# Designing a minibinder for a surface of mixed charge

How does a small protein hold on to a surface where acids and bases sit side by side, with hydrophobic groups scattered among them? A salt bridge has to repay the cost of pulling charges away from water, and a nonpolar side chain has to find something to lie against. That was the problem posed by a site on the [ribosomal protein bS18]-alanine N-acetyltransferase from Terriglobia.

The target sequence was: MAGIRRGEPSDLAEVAAIQEASPEAARWNVSEYLQYHFWVAVHGNRIVGFLVSRNLAEGERELLNLAVAPEFRRQGVGHELLATLLAEAPGVIYLEVRASNQVARSIYKSKGFQEVGSRQGYYENPLEAAIVMKFHSC

The starting minibinder, 75 residues long, was: DEEFENLKFVEAAYEKNPNGKEVLYFRYRFRNKDGEEMSVFLDIKDAEKYKKLGVSFEEIQEEYRDEILRRAREQ

Predicted starting complex, target first:
């Protein structure tokens, strides 16, 4: 349905709009996504979702953000984006979610992530700990 | 300290956080009482001084040793 490709500079305005429409998503500076591993989901000529990851230690990656445009949610776009990350290489994927975001924590648990730690003061506005979750691919 | 030696060092790095600030983080792994693999993260927000002075990760780790252990015990 949606096509997945590498994100480009011209995508950033639409990516920023999706991020702003996603109150649960991390508030990274979207211009910095270009220096990381960055995918977009495209439907027609629109960006409808995105995923950003960065490398940690060998065999380990961090999912920095994953968001889907409101009108395309629950249509598998997020799953396809995550599947692209998982298919890229075997290994471990970490992510952070706000401790208060029980919905996201439950969704990631249902996809096989386990809660493995916390990072104090990781989020601002409001100040809040992250729960760190881990998935072992492969 | 035997407890600290049971933490497996994974990495340390200077990275931007979601607030646009550069932080120094340390990451360790250990197994808790139930045998589950857990992670300890230490995020140091005021780390610019260490970078400017060229302080090694080993020296910084030693300064924060007690905090790292406290976080491990809380998991």
């Amino acid at each position: 349905m949606a096509g997945i490709r590498r994100g480009e500079p011209s995508d950033l305005a639409e990516v920023a709009a999706i991020q702003e429409a996603s109150p649960e998503a991390a508030r990274w500076n979207v211009s910095e996504y270009l220096q990381y591993h960055f995918w977009v989901a495209v439907h027609g000529n629109r960006i409808v979702g995105f995923l950003v990851s960065r490398n940690l230690a060998e065999g380990e990656r961090e999912l920095l953000n994953l968001a889907v445009a409101p009108e395309f949610r629950r249509q598998g776009v997020g799953h396809e984006l995550l599947a692209t990350l998982l298919a890229e290489a075997p290994g471990v994927i970490y992510l952070e979610v706000r401790a208060s975001n029980q919905v996201a924590r439950s969704i990631y648990k249902s996809k096989g992530f386990q809660e493995v730690g916390s990072r104090q003061g990781y989020y601002e506005n409001p100040l809040e700990a992250a729960i760190v979750m881990k998935f072992h691919s492969c | 300290d035997e407890e600290f030696e049971n933490l497996k060092f994974v990495e340390a790095a200077y990275e931007k956080n979601p607030n646009g600030k550069e932080v120094l983080y340390f990451r360790y792994r250990f197994r808790n009482k139930d045998g589950e693999e857990m992670s300890v993260f230490l995020d140091i927000k005021d780390a610019e001084k260490y970078k400017k002075l060229g302080v090694s990760f080993e020296e910084i780790q030693e300064e924060y040793r007690d905090e790292i252990l406290r976080r491990a015990r809380e998991q």

Every structure and outcome here reflects a computational prediction of the interface, and none was measured in a laboratory.

At the start, the binder's first strand ran past target Leu56, Arg54 and Glu32 toward the loops bearing target Trp28 and Tyr122. Its second strand faced target Glu60 and Tyr94, and its third paired with the target backbone at Val116. Each design made one replacement in the best sequence so far, which we will call the reference.

## The first strand and the second helix

For E11R, in the first strand, the predicted change in binding was an increase. Binder Glu11 had rested against target Leu56 and Ala57 and hydrogen-bonded to the Ala57 backbone. Arginine kept only the Leu56 contact. Meanwhile, binder Arg29 lost its salt bridge to target Glu60, and binder Glu15 came near the like charge of target Glu62. These contacts did not explain the gain, although a positive charge may have suited the acidic neighborhood. This design became the reference.

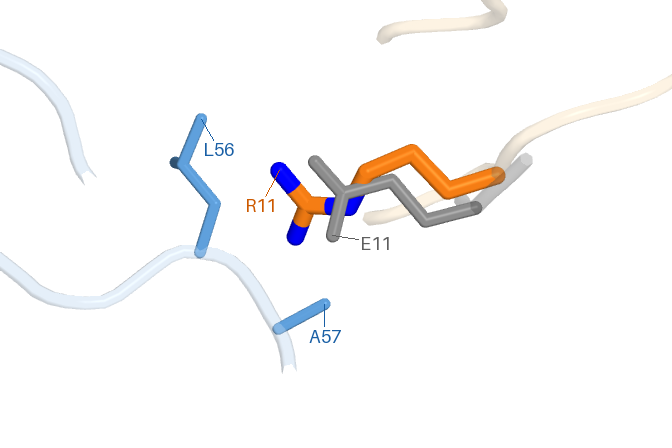
E11R beside target Leu56 and Ala57, with the old side chain in gray, the new one in orange and target residues in blue. Only one of the repeated predictions is pictured each time, with dashes for its possible hydrogen bonds; a bond that most other predictions lack is treated as absent in the text.

Under K51R, in the second helix, predicted affinity held steady. Neither lysine nor arginine made a lasting contact with the target, and the charge was conserved, so there was presumably little for the interface to notice. The reference kept Lys51.

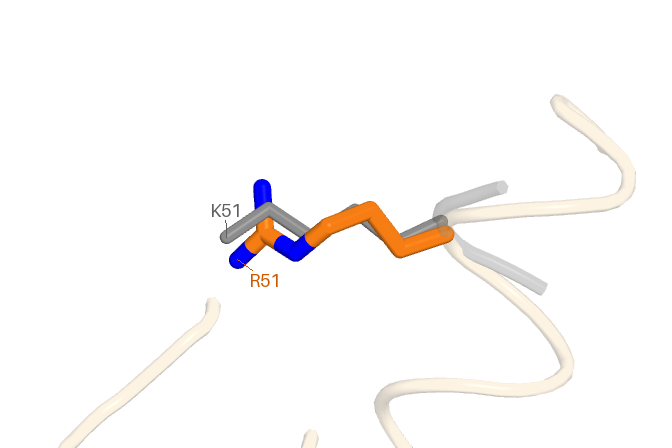
K51R, with no target residue close enough to be drawn.

When the binder took on N17I, in the first strand, the result was an improvement in modelled binding. Asparagine had only grazed target Trp28, whereas isoleucine settled against target Tyr122. A branched hydrocarbon is a natural partner for an aromatic ring, which probably helped.

The neighbors adjusted too, and may have contributed. Binder Pro18 reached target Ala26, while binder Asn19 traded a hydrogen bond to the backbone of target Tyr122 for a backbone-to-backbone bond with target Arg27. Ile17 joined Arg11 in the reference.

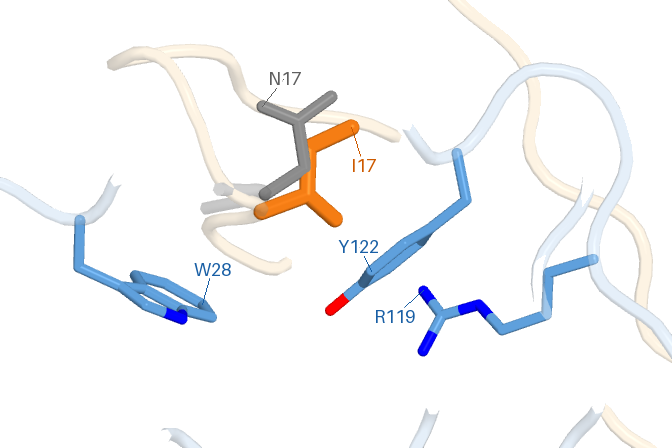
N17I among target Trp28, Arg119 and Tyr122.

## The third strand and the loop after the first strand

According to the prediction, the S39Y design bound about as well as the reference. Binder Ser39, in the third strand, had paired with target Val116 through its backbone, and tyrosine preserved that bond. It also leaned on Val116 and hydrogen-bonded to target Lys134, while binder Arg71 met target Gln120. The added contacts brought no clear benefit, and serine stayed.

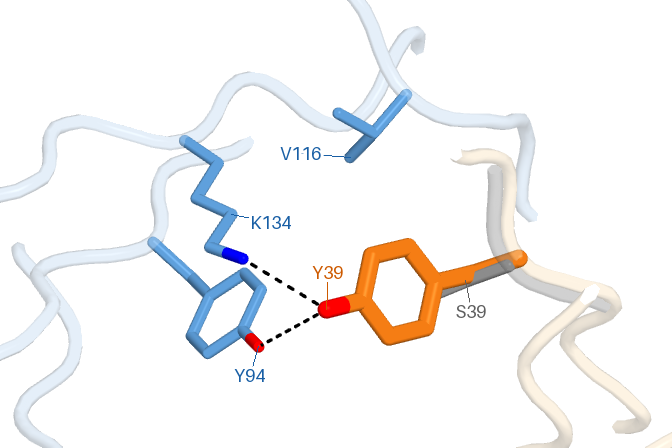
S39Y with target Tyr94, Val116 and Lys134.

Computed binding after G20E, in the loop following the first strand, was on par with the reference. Glycine had brushed target Arg27, and glutamate merely brushed target Arg27 and Asn29, although binder Lys21 gained packing against target Glu124. The new carboxylate probably remained mostly in water. It was not carried forward.

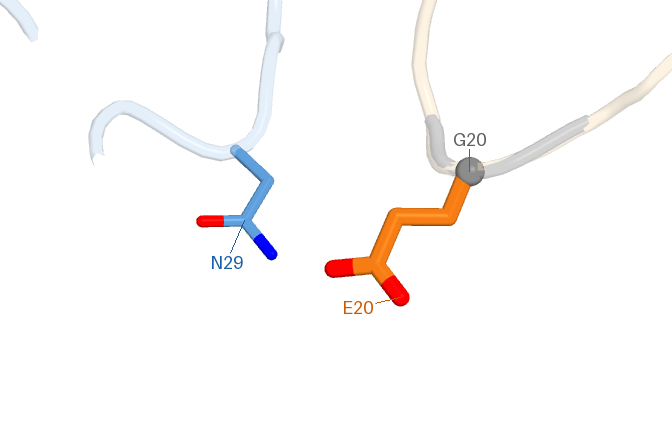
G20E near target Asn29.

With D43A, in the third strand, recognition of the target was expected to continue unaltered. Alanine gave up the aspartate's salt bridge to target Arg119. Among other shifts, binder Glu15 let go of target Arg54, while binder Arg11 formed a bridge to target Glu60. Perhaps the gains offset the losses, or perhaps the original bridge was worth little. The reference retained Asp43.

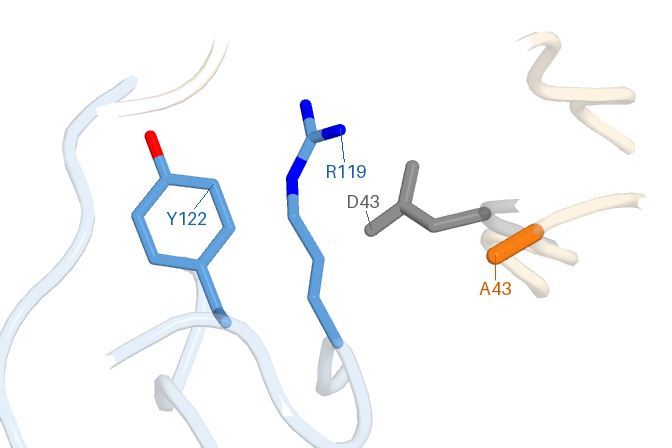
D43A beside target Arg119 and Tyr122.

For E37S, on the same strand, the prediction showed essentially no change in binding. Binder Glu37 had formed a salt bridge with target Lys134, whereas serine only skimmed target Val116. An ion pair can cost about as much in lost hydration as it returns in attraction, and that may have applied here. Glu37 remained.

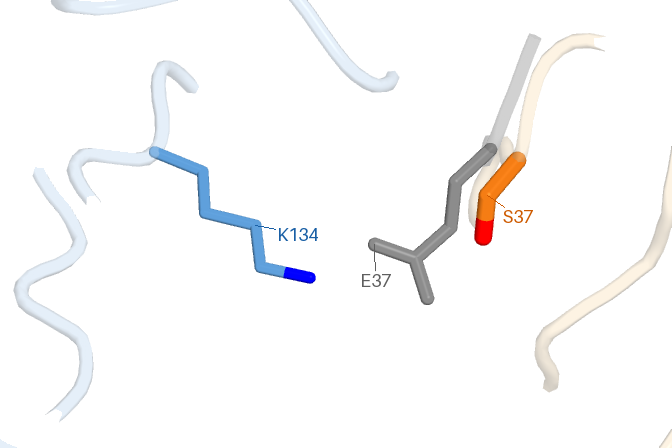
E37S and target Lys134.

## The strands facing target Leu56, Arg54 and Glu60

Under R11I, back in the first strand, predicted affinity went down sharply. Isoleucine lay against target Leu56 just as arginine had, so that contact could not account for the difference. Farther away, binder Asn19 slipped off target Glu124, and binder Arg27 lost its hydrogen bond to target Tyr94. Since arginine had also outperformed glutamate here, its positive charge was a plausible advantage. The reference kept it.

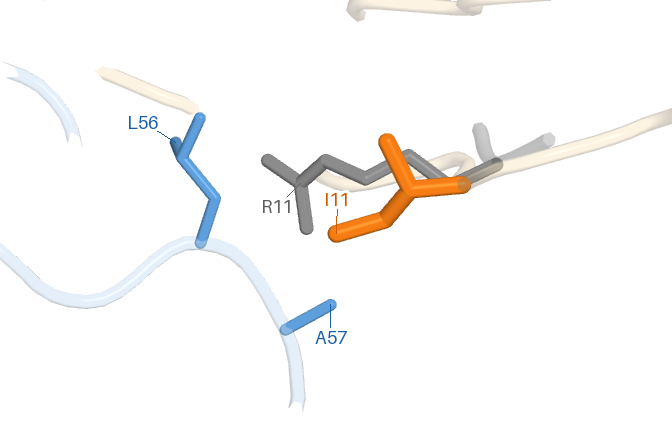
R11I next to target Leu56 and Ala57.

Giving the binder E15S, farther along that strand, left modelled binding about the same. Glutamate had rested on target Arg54 and bridged to both Arg54 and Arg119, but it had also sat near target Glu62. Serine made just a hydrogen bond to Arg54, and binder Arg11 picked up a bridge to target Glu60. Removing attraction and repulsion together may have been an even trade. The replacement was not adopted.

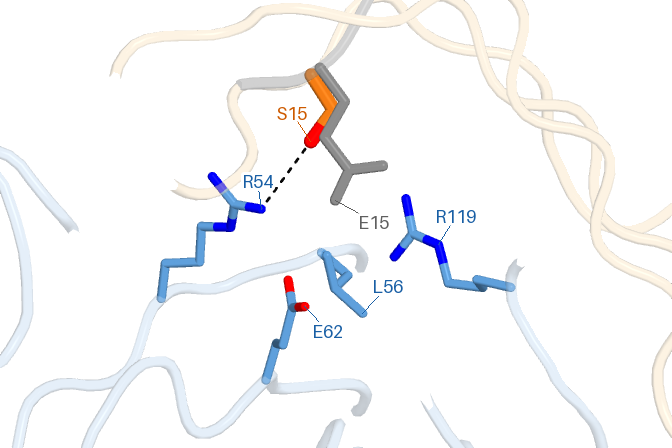
E15S among target Arg54, Leu56, Glu62 and Arg119.

According to the prediction, the R27I design bound far worse than the reference. The binder's Arg27, in the second strand, had formed a salt bridge with target Glu60 while both lying against and hydrogen-bonding to target Tyr94. Arginine can do all this because a long chain carries its flat, charged, hydrogen-donating tip. Short, nonpolar isoleucine made no stable contact, and a new bridge from binder Arg11 to target Glu60 apparently could not compensate. Arginine stayed.

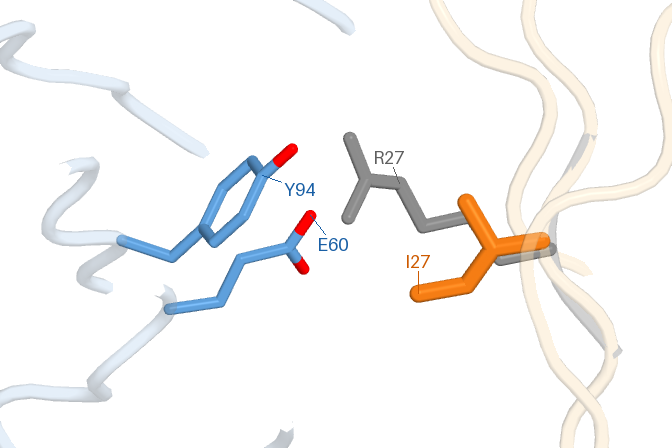
R27I with target Glu60 and Tyr94.

## The contacts around target Glu124 and Lys134

Predicted binding after N19Q, in the loop following the first strand, matched that of the reference. Binder Asn19 had touched target Glu124 and shared a backbone hydrogen bond with the target's own Arg27. Glutamine kept the backbone bond and moved its packing from Glu124 to that arginine. Either neutral amide seemed acceptable, and the reference was unchanged.

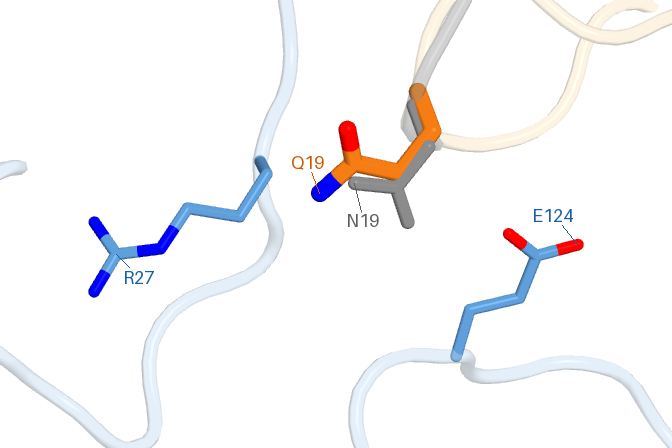
N19Q with target Arg27 and Glu124.

With E37D, in the third strand, recognition was expected to remain as it was. Aspartate kept the negative charge but, being a methylene shorter, missed the bridge to target Lys134 and only grazed target Val116. Like the serine before it, it suggested that this bridge contributed little. Glutamate was again retained.

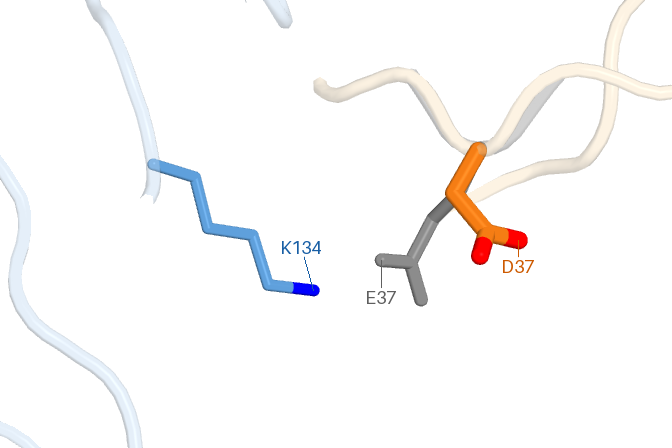
E37D near target Lys134.

For N19R, in the loop, the computed change in binding was a decrease. Like glutamine, arginine kept the backbone bond and left target Glu124 to lie against target Arg27. This time, however, the move put positive charges side by side. Because glutamine had been tolerated, repulsion was the likely cause, though binder Glu15 also lost its packing against target Arg54. Asn19 stayed.

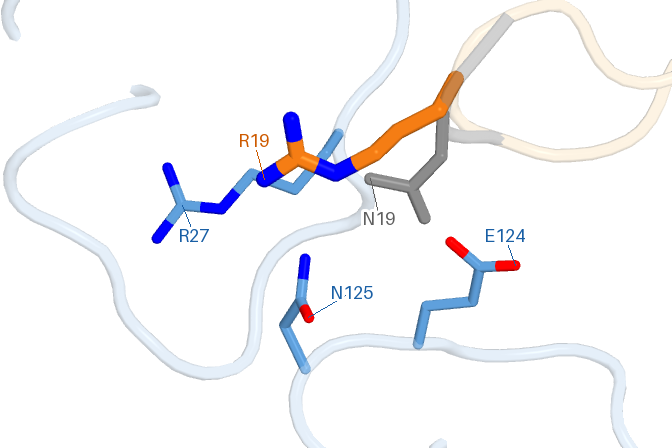
N19R among target Arg27, Glu124 and Asn125.

## Across the face of the binder's sheet

Under R11L, in the first strand, modelled affinity went down. Leucine might have seemed a good match for target Leu56, yet it lost the contact that arginine had made there and scarcely reached target Glu60. The result again fitted a preference for positive charge over hydrocarbon, and the design was set aside.

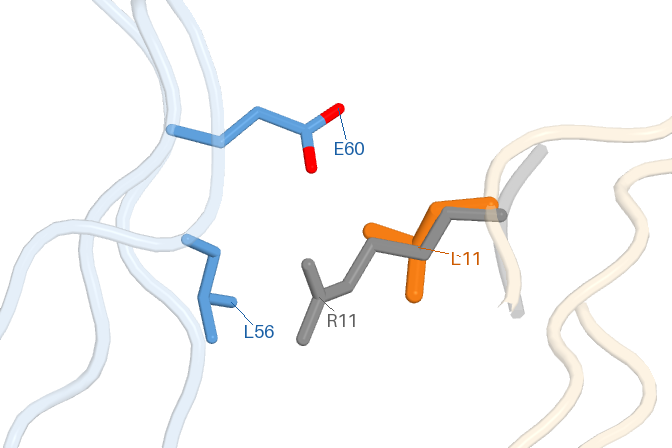
R11L beside target Leu56 and Glu60.

When the binder took on F41S, in the third strand, the result was a large loss of predicted binding. The phenylalanine ring had covered target Gly117, Ser118, Arg119 and Val132, while serine made only glancing contact with Ser118 and Arg119. Glycine leaves a strand's backbone open to a broad, flat ring, and a small hydroxyl probably could not fill that space.

The effects spread to the second strand, where binder Arg27 lost its hydrogen bond to target Tyr94 and came near the like charge of target Arg119. The reference kept Phe41.

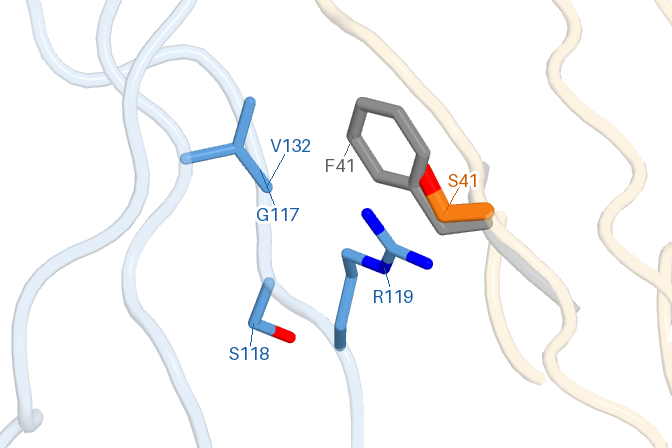
F41S with target Gly117, Ser118, Arg119 and Val132.

The S39E design, altered in the same strand, was predicted to bind no differently from the reference. Glutamate preserved serine's backbone bond to target Val116, added packing against target Val116 and Tyr94, hydrogen-bonded to that tyrosine and bridged to target Lys134. The cost of dehydrating a carboxylate may have cancelled those gains. Serine, tyrosine and glutamate had now fared alike, all with the same backbone pairing, and serine remained.

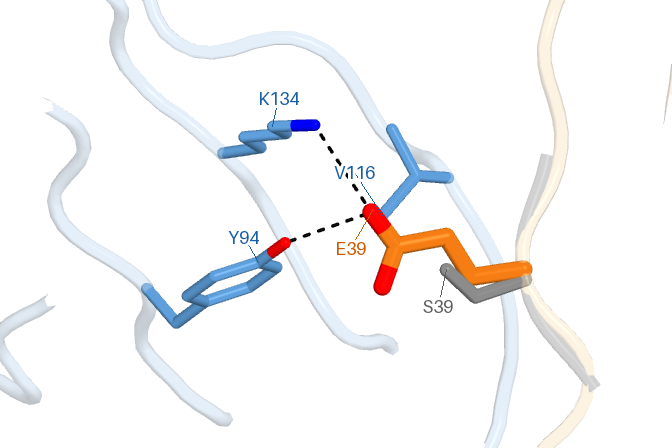
S39E among target Tyr94, Val116 and Lys134.

Computed binding after R11F, in the first strand, was far worse than that of the reference. The ring kept arginine's contact with target Leu56 and extended it to Ala57, but binder Asn19 lost its backbone bond to target Arg27. Isoleucine, leucine and phenylalanine had disturbed different contacts, so their shared lack of a positive charge was the simplest reading. Arg11 was retained.

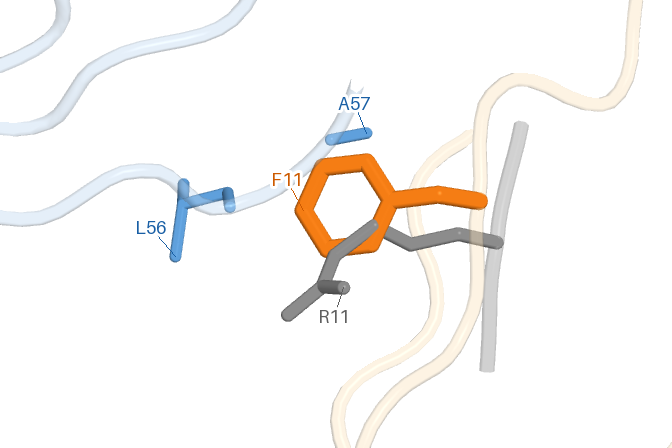
R11F next to target Leu56 and Ala57.

With R27Y, in the second strand, recognition of the target was expected to deteriorate. Tyrosine reproduced arginine's packing and hydrogen bond with target Tyr94, but not its salt bridge to target Glu60, which paired with binder Arg11 instead. The loss was smaller than with isoleucine, suggesting that both the Tyr94 contact and the charge mattered here. This replacement was not kept.

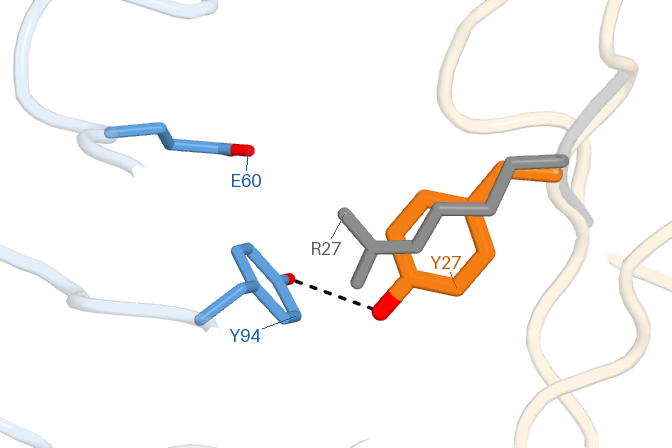
R27Y with target Glu60 and Tyr94.

## The interface as a whole

The best design carried E11R and N17I. It was predicted to bind far better than the starting minibinder, and its interface was modelled with confidence.

Its sequence was: DEEFENLKFVRAAYEKIPNGKEVLYFRYRFRNKDGEEMSVFLDIKDAEKYKKLGVSFEEIQEEYRDEILRRAREQ

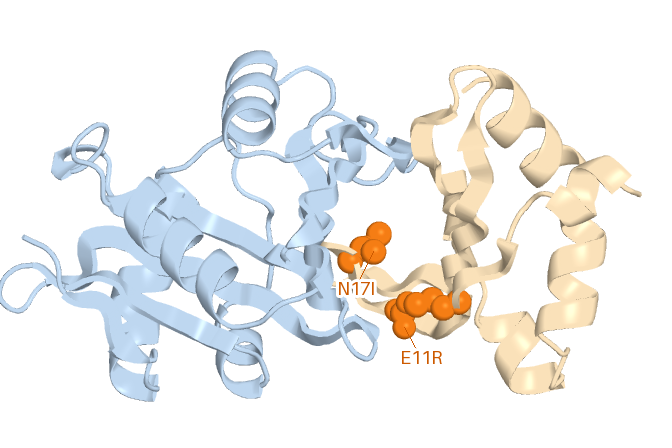
The whole final complex, with the target in pale blue, the binder in pale orange and the side chains that differ from the start as orange spheres.

So what did this target want from a binder? The predictions favored an arginine at binder position 27, reaching target Glu60 and Tyr94 together, and a broad aromatic ring at position 41, covering target Gly117 to Arg119 and Val132. They favored hydrophobic isoleucine at position 17, against target Tyr122. They also favored arginine at position 11, probably for its charge, although its bridge to target Glu60 appeared only in some variants and not in the best design.

The predictions were more forgiving at binder positions 15, 37 and 43, where salt bridges could be given up one position at a time, and at position 39, where quite different side chains preserved the backbone pairing. At position 19 they accepted either neutral amide. What they disfavored was an acidic or hydrophobic residue at binder position 11, an uncharged one at 27, a small polar one at 41, and a positive charge at 19 beside the target's Arg27.